Biochemist: The target is a CSD domain-containing protein, or possibly one domain of it: MVLKLVTGTVKWFNSRKGFGFINSEDGTDVFVHFSALAGGDDEYKTLNENDKVEFEVTEGEKGPQASNVVVTEKAPPSFNSYNRGGGGGGGGRRNRY

The starting binder is a nanobody: QVQLVETGGGLVQPGGSLRLSCTASGYTPEYYLMNWVRQAPGKGLEWLSGILGWSDATYYVDSVKGRFTISRDNAKNTLYLQMNSLQPDDTAVYFCARIDFDLSSPNPTEYWGQGTQVTVSS

Predicted complex (target, then binder):
Amino acid sequence: MVLKLVTGTVKWFNSRKGFGFINSEDGTDVFVHFSALAGGDDEYKTLNENDKVEFEVTEGEKGPQASNVVVTEKAPPSFNSYNRGGGGGGGGRRNRY
Amino acid sequence: QVQLVETGGGLVQPGGSLRLSCTASGYTPEYYLMNWVRQAPGKGLEWLSGILGWSDATYYVDSVKGRFTISRDNAKNTLYLQMNSLQPDDTAVYFCARIDFDLSSPNPTEYWGQGTQVTVSS
Repeated sequence: MVLKLVTGTVKWFNSRKGFGFINSEDGTDVFVHFSALAGGDDEYKTLNENDKVEFEVTEGEKGPQASNVVVTEKAPPSFNSYNRGGGGGGGGRRNRY
Repeated sequence: QVQLVETGGGLVQPGGSLRLSCTASGYTPEYYLMNWVRQAPGKGLEWLSGILGWSDATYYVDSVKGRFTISRDNAKNTLYLQMNSLQPDDTAVYFCARIDFDLSSPNPTEYWGQGTQVTVSS
């Protein structure tokens, strides 16, 4: 496998559950988990719809997954009111079951 | 109609192991996340682990990393959770849950099993 830096645009991200999808430059949707987001101390790790991102994709025995996701261009903040999917999955910080 | 059925729970001694199974029937979409979630007595739901339906990507909550392993067998339409080094605070009802993604909509559909009891008794 060739390690490749890929760009994409966040399609949606459910910040409560901690997951979402990135539409990658090759037209595929790539699952993203909050634990794969880059960040340092004092940084809240989240994504917003239409953020532009760079990330690594590794193909191999485990299949493709996004890692080291970095926001390269933040989406405009207004009217991005729903980065909150429904659903009761156990991702993110709080269970709502 | 989608159904998820968990099996494999039971009584085990501290330090022991169990493997849970979740058999799915009905419609299966292209994009989904299979999950294990547990509920200890008197507590809320705790997400433990997930595996994507279209790849081998797996995810774990920190408290179970190294002890629990999620996997699936597509020929049997079955999700597994191998649980090792079990301790009394792992006692809970364990649920299998499927999140079905519609990539055009941020609101996924969820399906839940009835749960299987795991009891770790010293």

How does it sit?

Structural biologist: All the structures and binding outcomes here are predictions from modelled complexes, not measurements. Numbering runs sequentially along each chain, not by an antibody scheme. The binder covers an aromatic patch formed by target Trp12, Phe19, Phe21, Phe31 and His33. In CDR3, Phe101 touches the first four, flanked by Ile99, Leu103 and Pro106. From CDR2, Leu52, Trp54 and Tyr59 gather around target Phe31.

Biochemist: How would binding shift if the binder took on Tyr59Ala?

Structural biologist: It is predicted to weaken. Tyr59 rests against target Phe31 and His33, which alanine is probably too short to reach, though the variant cannot be placed reliably.

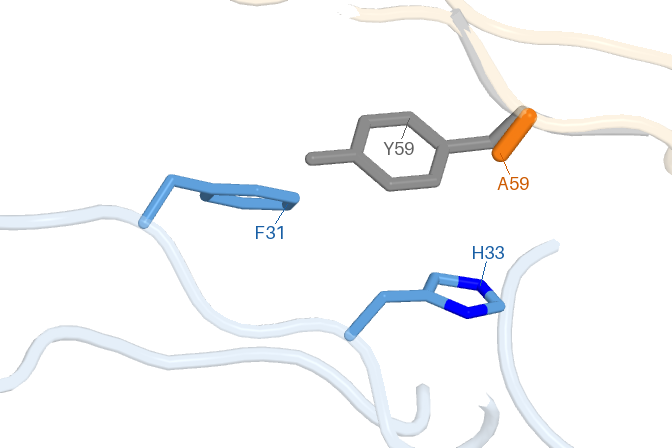
Tyr59Ala overlaid on the earlier pose, with the old side chain gray, the new one orange, and target Phe31 and His33 blue. In every panel, a dashed line is a polar contact in that particular model; the description keeps to bonds found in a majority of the models.

Biochemist: Would you expect Ser55Thr to destabilise the complex?

Structural biologist: No, predicted stability stays about the same. This CDR2 serine has no consistent partner, and threonine only grazes target Lys62 and Gly63. Serine stays.

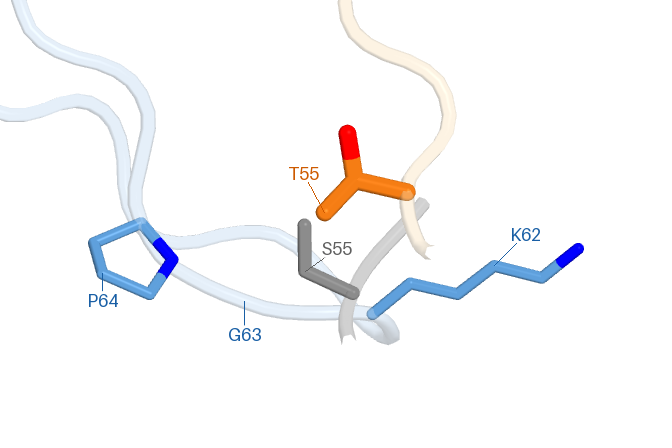
Ser55Thr with target Lys62, Gly63 and Pro64.

Biochemist: How's binding affected by Leu33Gly?

Structural biologist: Negatively, in the prediction. Leu33, in CDR1, only brushes target Phe31, and the variant's placement is uncertain, so contacts explain little. Glycine may loosen the loop or leave its neighbours unsupported.

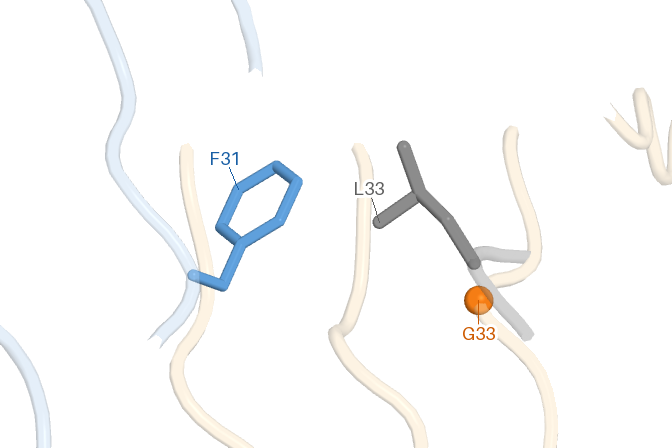
Leu33Gly overlaid on the earlier pose, with target Phe31.

Biochemist: Suppose someone swapped in Ile99Phe. Would that be an upgrade for binding?

Structural biologist: Yes, a predicted upgrade. Isoleucine touches target Phe19, while phenylalanine also reaches Lys17 and Tyr97. The larger ring probably suits these aromatic neighbours and the lysine's hydrocarbon stem. This variant becomes the incumbent, the best design so far and the basis for further substitutions.

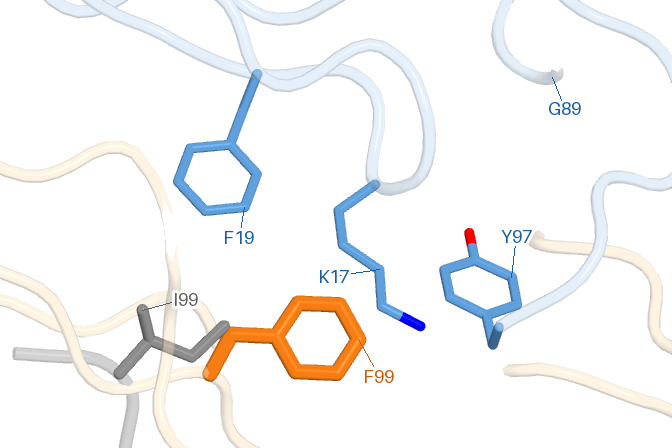
Ile99Phe with target Lys17, Phe19 and Tyr97.

Biochemist: How would binding shift with Tyr59Thr?

Structural biologist: It is expected to weaken sharply. The variant has no dependable pose, but threonine, like alanine, presumably cannot replace a broad ring against target Phe31 and His33.

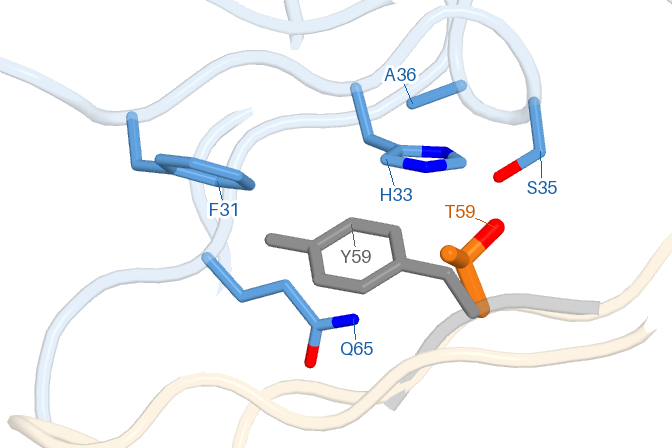
Tyr59Thr overlaid on the earlier pose, with target Phe31, His33 and Gln65.

Biochemist: Would Trp54Tyr destabilise the complex?

Structural biologist: No, computed stability is much the same. Tryptophan lies against target Phe21 and Phe31, whereas tyrosine only skims them. A smaller aromatic seems adequate, but the incumbent keeps Trp54.

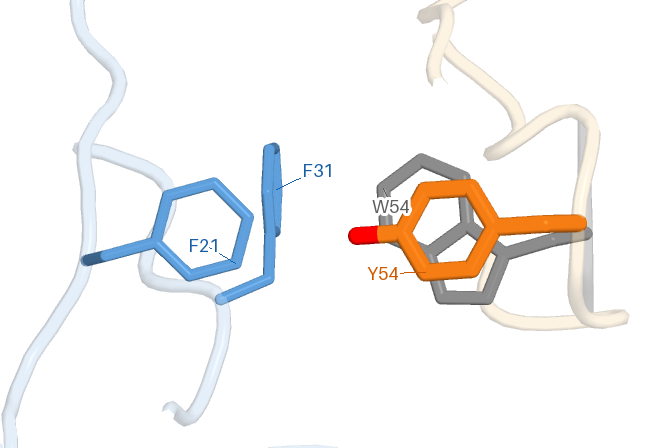
Trp54Tyr with target Phe21 and Phe31.

Biochemist: How's binding affected by Phe99Glu?

Structural biologist: Negatively, as modelled. Glutamate still touches target Phe19, and it makes a salt bridge to Lys17 and a hydrogen bond to Tyr97 where the ring simply packs. Binder Leu33 also gains contact with target Phe19. Those gains probably fail to repay losing the ring and drawing a charge out of water.

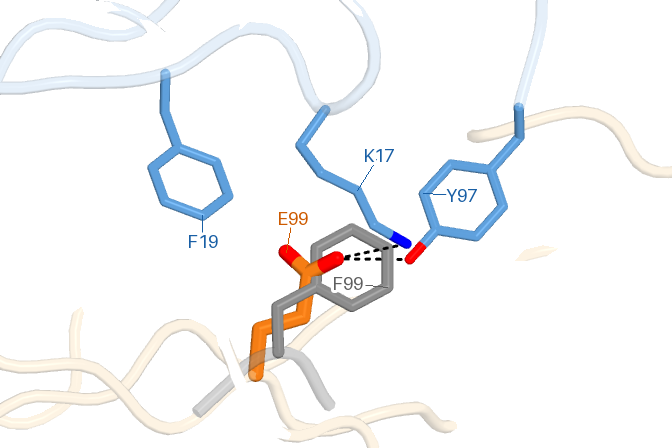
Phe99Glu with target Lys17, Phe19 and Tyr97.

Biochemist: Suppose someone swapped in Leu103Phe. An upgrade?

Structural biologist: No, a predicted downgrade. Both side chains meet target Phe21, but of leucine's backbone hydrogen bonds to target Lys11 and Trp12, only the latter survives. Binder Phe99 also loses its packing against target Phe19, suggesting that the ring displaces CDR3.

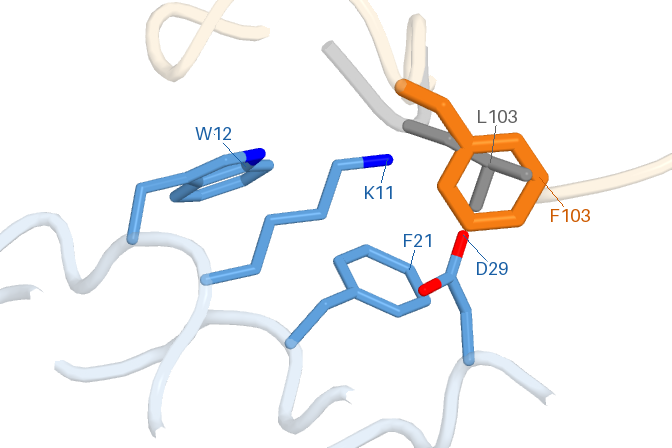
Leu103Phe with target Lys11, Trp12, Phe21 and Asp29.

Biochemist: How would binding shift if the binder took on Asp102Ser?

Structural biologist: It is predicted to strengthen. Aspartate grazes target Trp12, and serine grazes both Trp12 and Phe21. Next door, binder Phe101 recovers the packing against target Trp12 seen in the starting design. A small, uncharged residue may let CDR3 settle more closely onto the patch. Ser102 joins Phe99 in the incumbent.

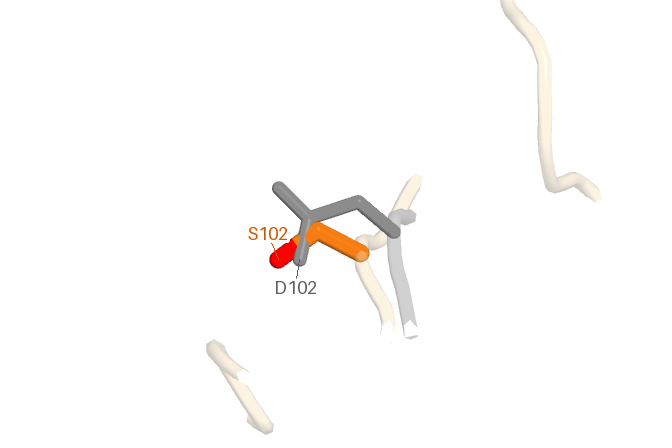
Asp102Ser, with no target residue close enough to be drawn.

Biochemist: With Ser102 in place, would you expect Leu103Phe to destabilise the complex?

Structural biologist: Yes, the modelled complex is less stable. This time the backbone bonds to target Lys11 and Trp12 persist, as does packing against Phe21 and Asp29. However, binder Phe101 loses its hold on target Trp12, so the cost may fall elsewhere in the loop.

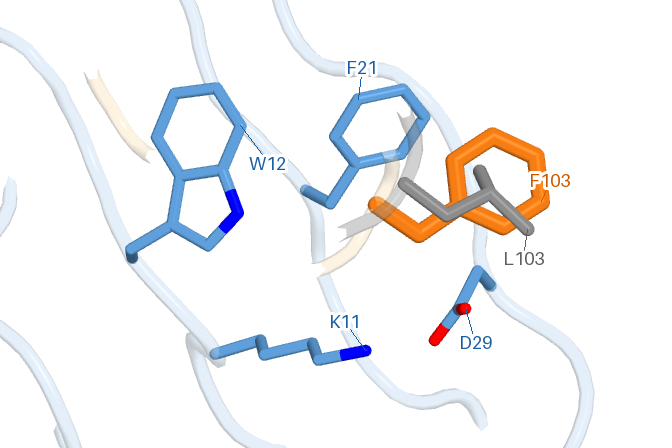
Leu103Phe beside target Lys11, Trp12, Phe21 and Asp29.

Biochemist: How's binding affected by Leu103Tyr?

Structural biologist: Negatively, by prediction. Tyrosine still meets target Phe21 and Asp29, but the backbone bond to target Lys11 goes, along with binder Phe101's packing against target Trp12. Leucine seems to fit this spot better than either rigid ring.

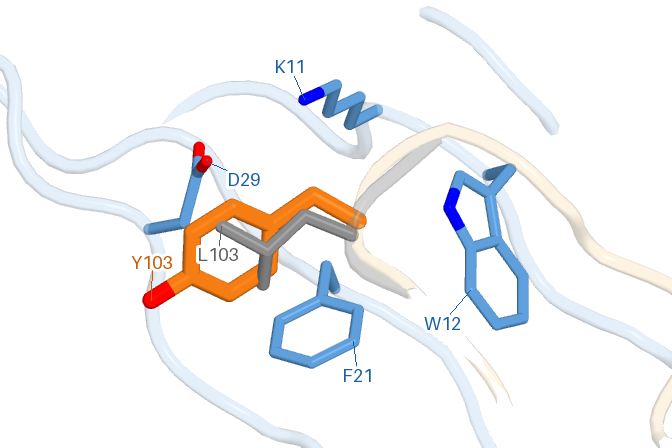
Leu103Tyr with target Lys11, Trp12, Phe21 and Asp29.

Biochemist: Would swapping in Pro108Val be an upgrade?

Structural biologist: Yes, a computed upgrade. This CDR3 proline touches target Phe19. Valine keeps that contact and adds target Lys17, while binder Leu33 also comes against Phe19. Its branched shape or freer backbone may improve the fit. The incumbent takes on Val108.

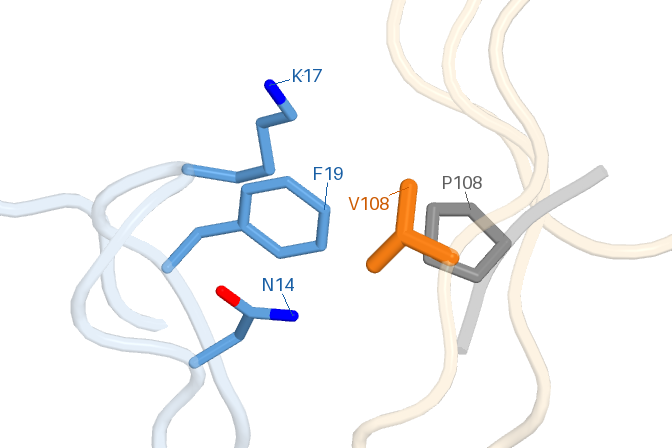
Pro108Val with target Asn14, Lys17 and Phe19.

Biochemist: How would binding shift with Glu110Trp?

Structural biologist: It is expected to weaken greatly. Glu110, late in CDR3, lies against target Lys17 and forms a salt bridge with it. Tryptophan touches target Lys17 and Tyr97 but gives up the bridge, and binder Tyr59 loses contact with target Gln65. A bulky ring may be a poor replacement for a polar partner beside the lysine's charge.

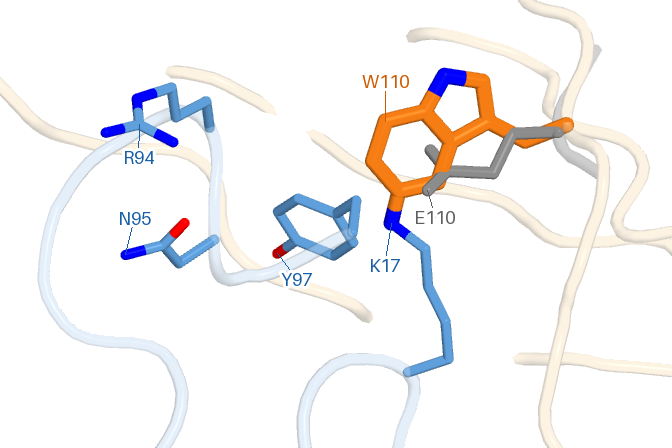
Glu110Trp with target Lys17, Arg94, Asn95 and Tyr97.

Biochemist: Would Ser105Ile destabilise the complex?

Structural biologist: No, predicted stability hardly moves. Either residue at this CDR3 position only brushes target Trp12, so the added hydrophobic surface apparently goes unused. Ser105 stays.

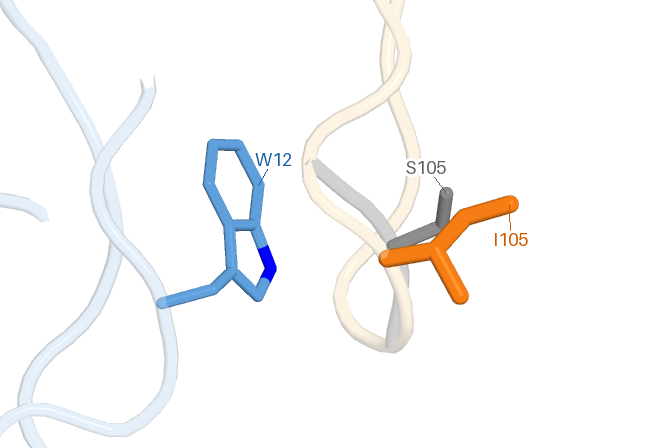
Ser105Ile with target Trp12.

Biochemist: How's the present incumbent's binding affected by Tyr59Thr?

Structural biologist: Very negatively, in the model. Tyrosine here spans target Phe31, His33 and Gln65, while threonine retains only His33. That supports the idea that this position needs the ring's reach.

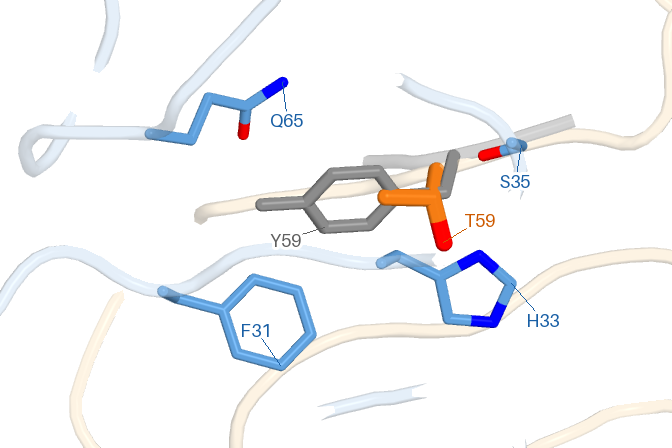
Tyr59Thr with target Phe31, His33, Ser35 and Gln65.

Biochemist: Suppose someone swapped in Glu110Gln. Would that be an upgrade?

Structural biologist: No, the prediction is more of a wash. A hydrogen bond to target Lys17 replaces the salt bridge, and binder Tyr59 loses contact with target Gln65. Tryptophan incurs both losses too, so its penalty more likely reflects bulk or the lack of a polar partner for the lysine. Glu110 stays.

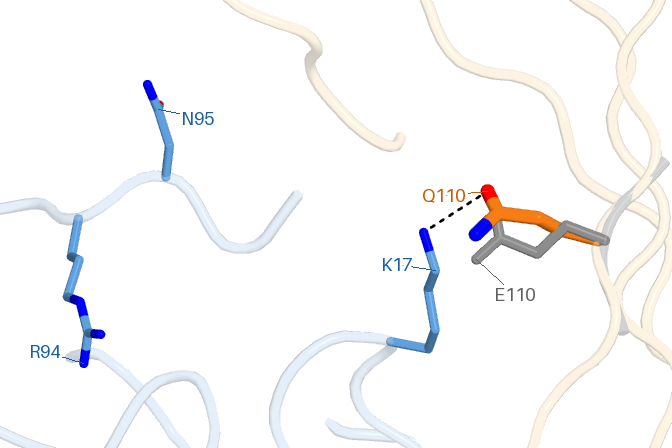
Glu110Gln with target Lys17, Arg94 and Asn95.

Biochemist: How would binding shift if this incumbent took on Ser55Thr?

Structural biologist: It is not expected to shift appreciably. Both residues merely skim target Lys62, leaving the extra methyl group little to do. The substitution is not kept.

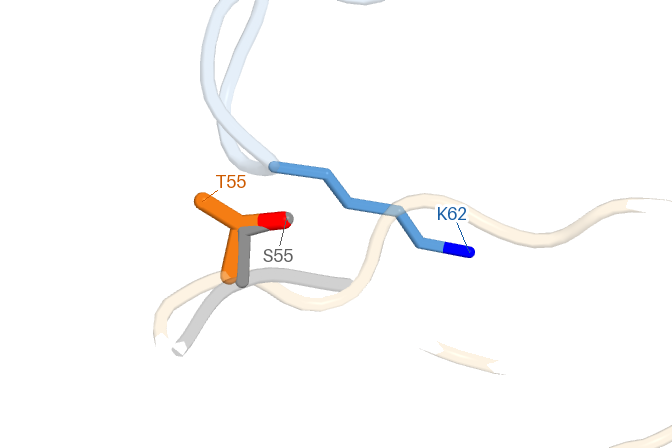
Ser55Thr with target Lys62.

Biochemist: Would you expect Ser102Arg to destabilise the complex?

Structural biologist: No, computed stability stays about level, and serine remains. Arginine grazes target Trp12 but not Phe21, and binder Tyr59 loses contact with target Gln65. Since a large cation is tolerated, serine's advantage over aspartate probably comes more from removing a negative charge than from being small.

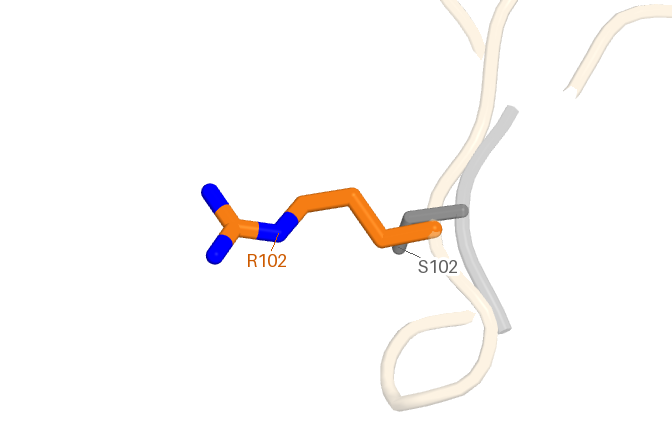
Ser102Arg, with no target residue close enough to be drawn.

Biochemist: Which design ranks best across the trials?

Structural biologist: The one carrying Ile99Phe, Asp102Ser and Pro108Val. Its predicted binding is far better than the starting design's, with moderate confidence in the modelled interface.

Its sequence is: QVQLVETGGGLVQPGGSLRLSCTASGYTPEYYLMNWVRQAPGKGLEWLSGILGWSDATYYVDSVKGRFTISRDNAKNTLYLQMNSLQPDDTAVYFCARFDFSLSSPNVTEYWGQGTQVTVSS

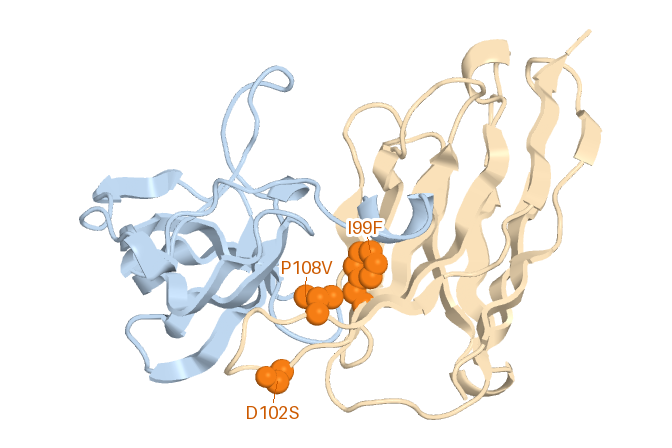
The whole final complex, with the target pale blue, the binder pale orange and the side chains that differ from the start as orange spheres.

Biochemist: So what does this target want from a binder?

Structural biologist: The predictions favour well-fitted hydrophobic cover for its aromatic patch. That means an aromatic ring at binder position 59 against target Phe31 and His33, and phenylalanine at 99 and valine at 108 around target Lys17 and Phe19. At 103 they favour leucine, with its backbone bonded to target Lys11 and Trp12. Binder Phe101 lies at the centre, and framework Trp47 meets target His33, Phe34, Ser35 and Tyr97, though no trial tests either.

Elsewhere on the binder, they favour glutamate or glutamine at 110 to partner target Lys17, and serine or arginine over aspartate at 102. Position 54 accepts tryptophan or tyrosine, and the substitutions tried at 55 and 105 matter little. The choices to avoid, as predicted, are small residues at 59, glycine at 33, glutamate at 99, aromatic rings at 103 and tryptophan at 110.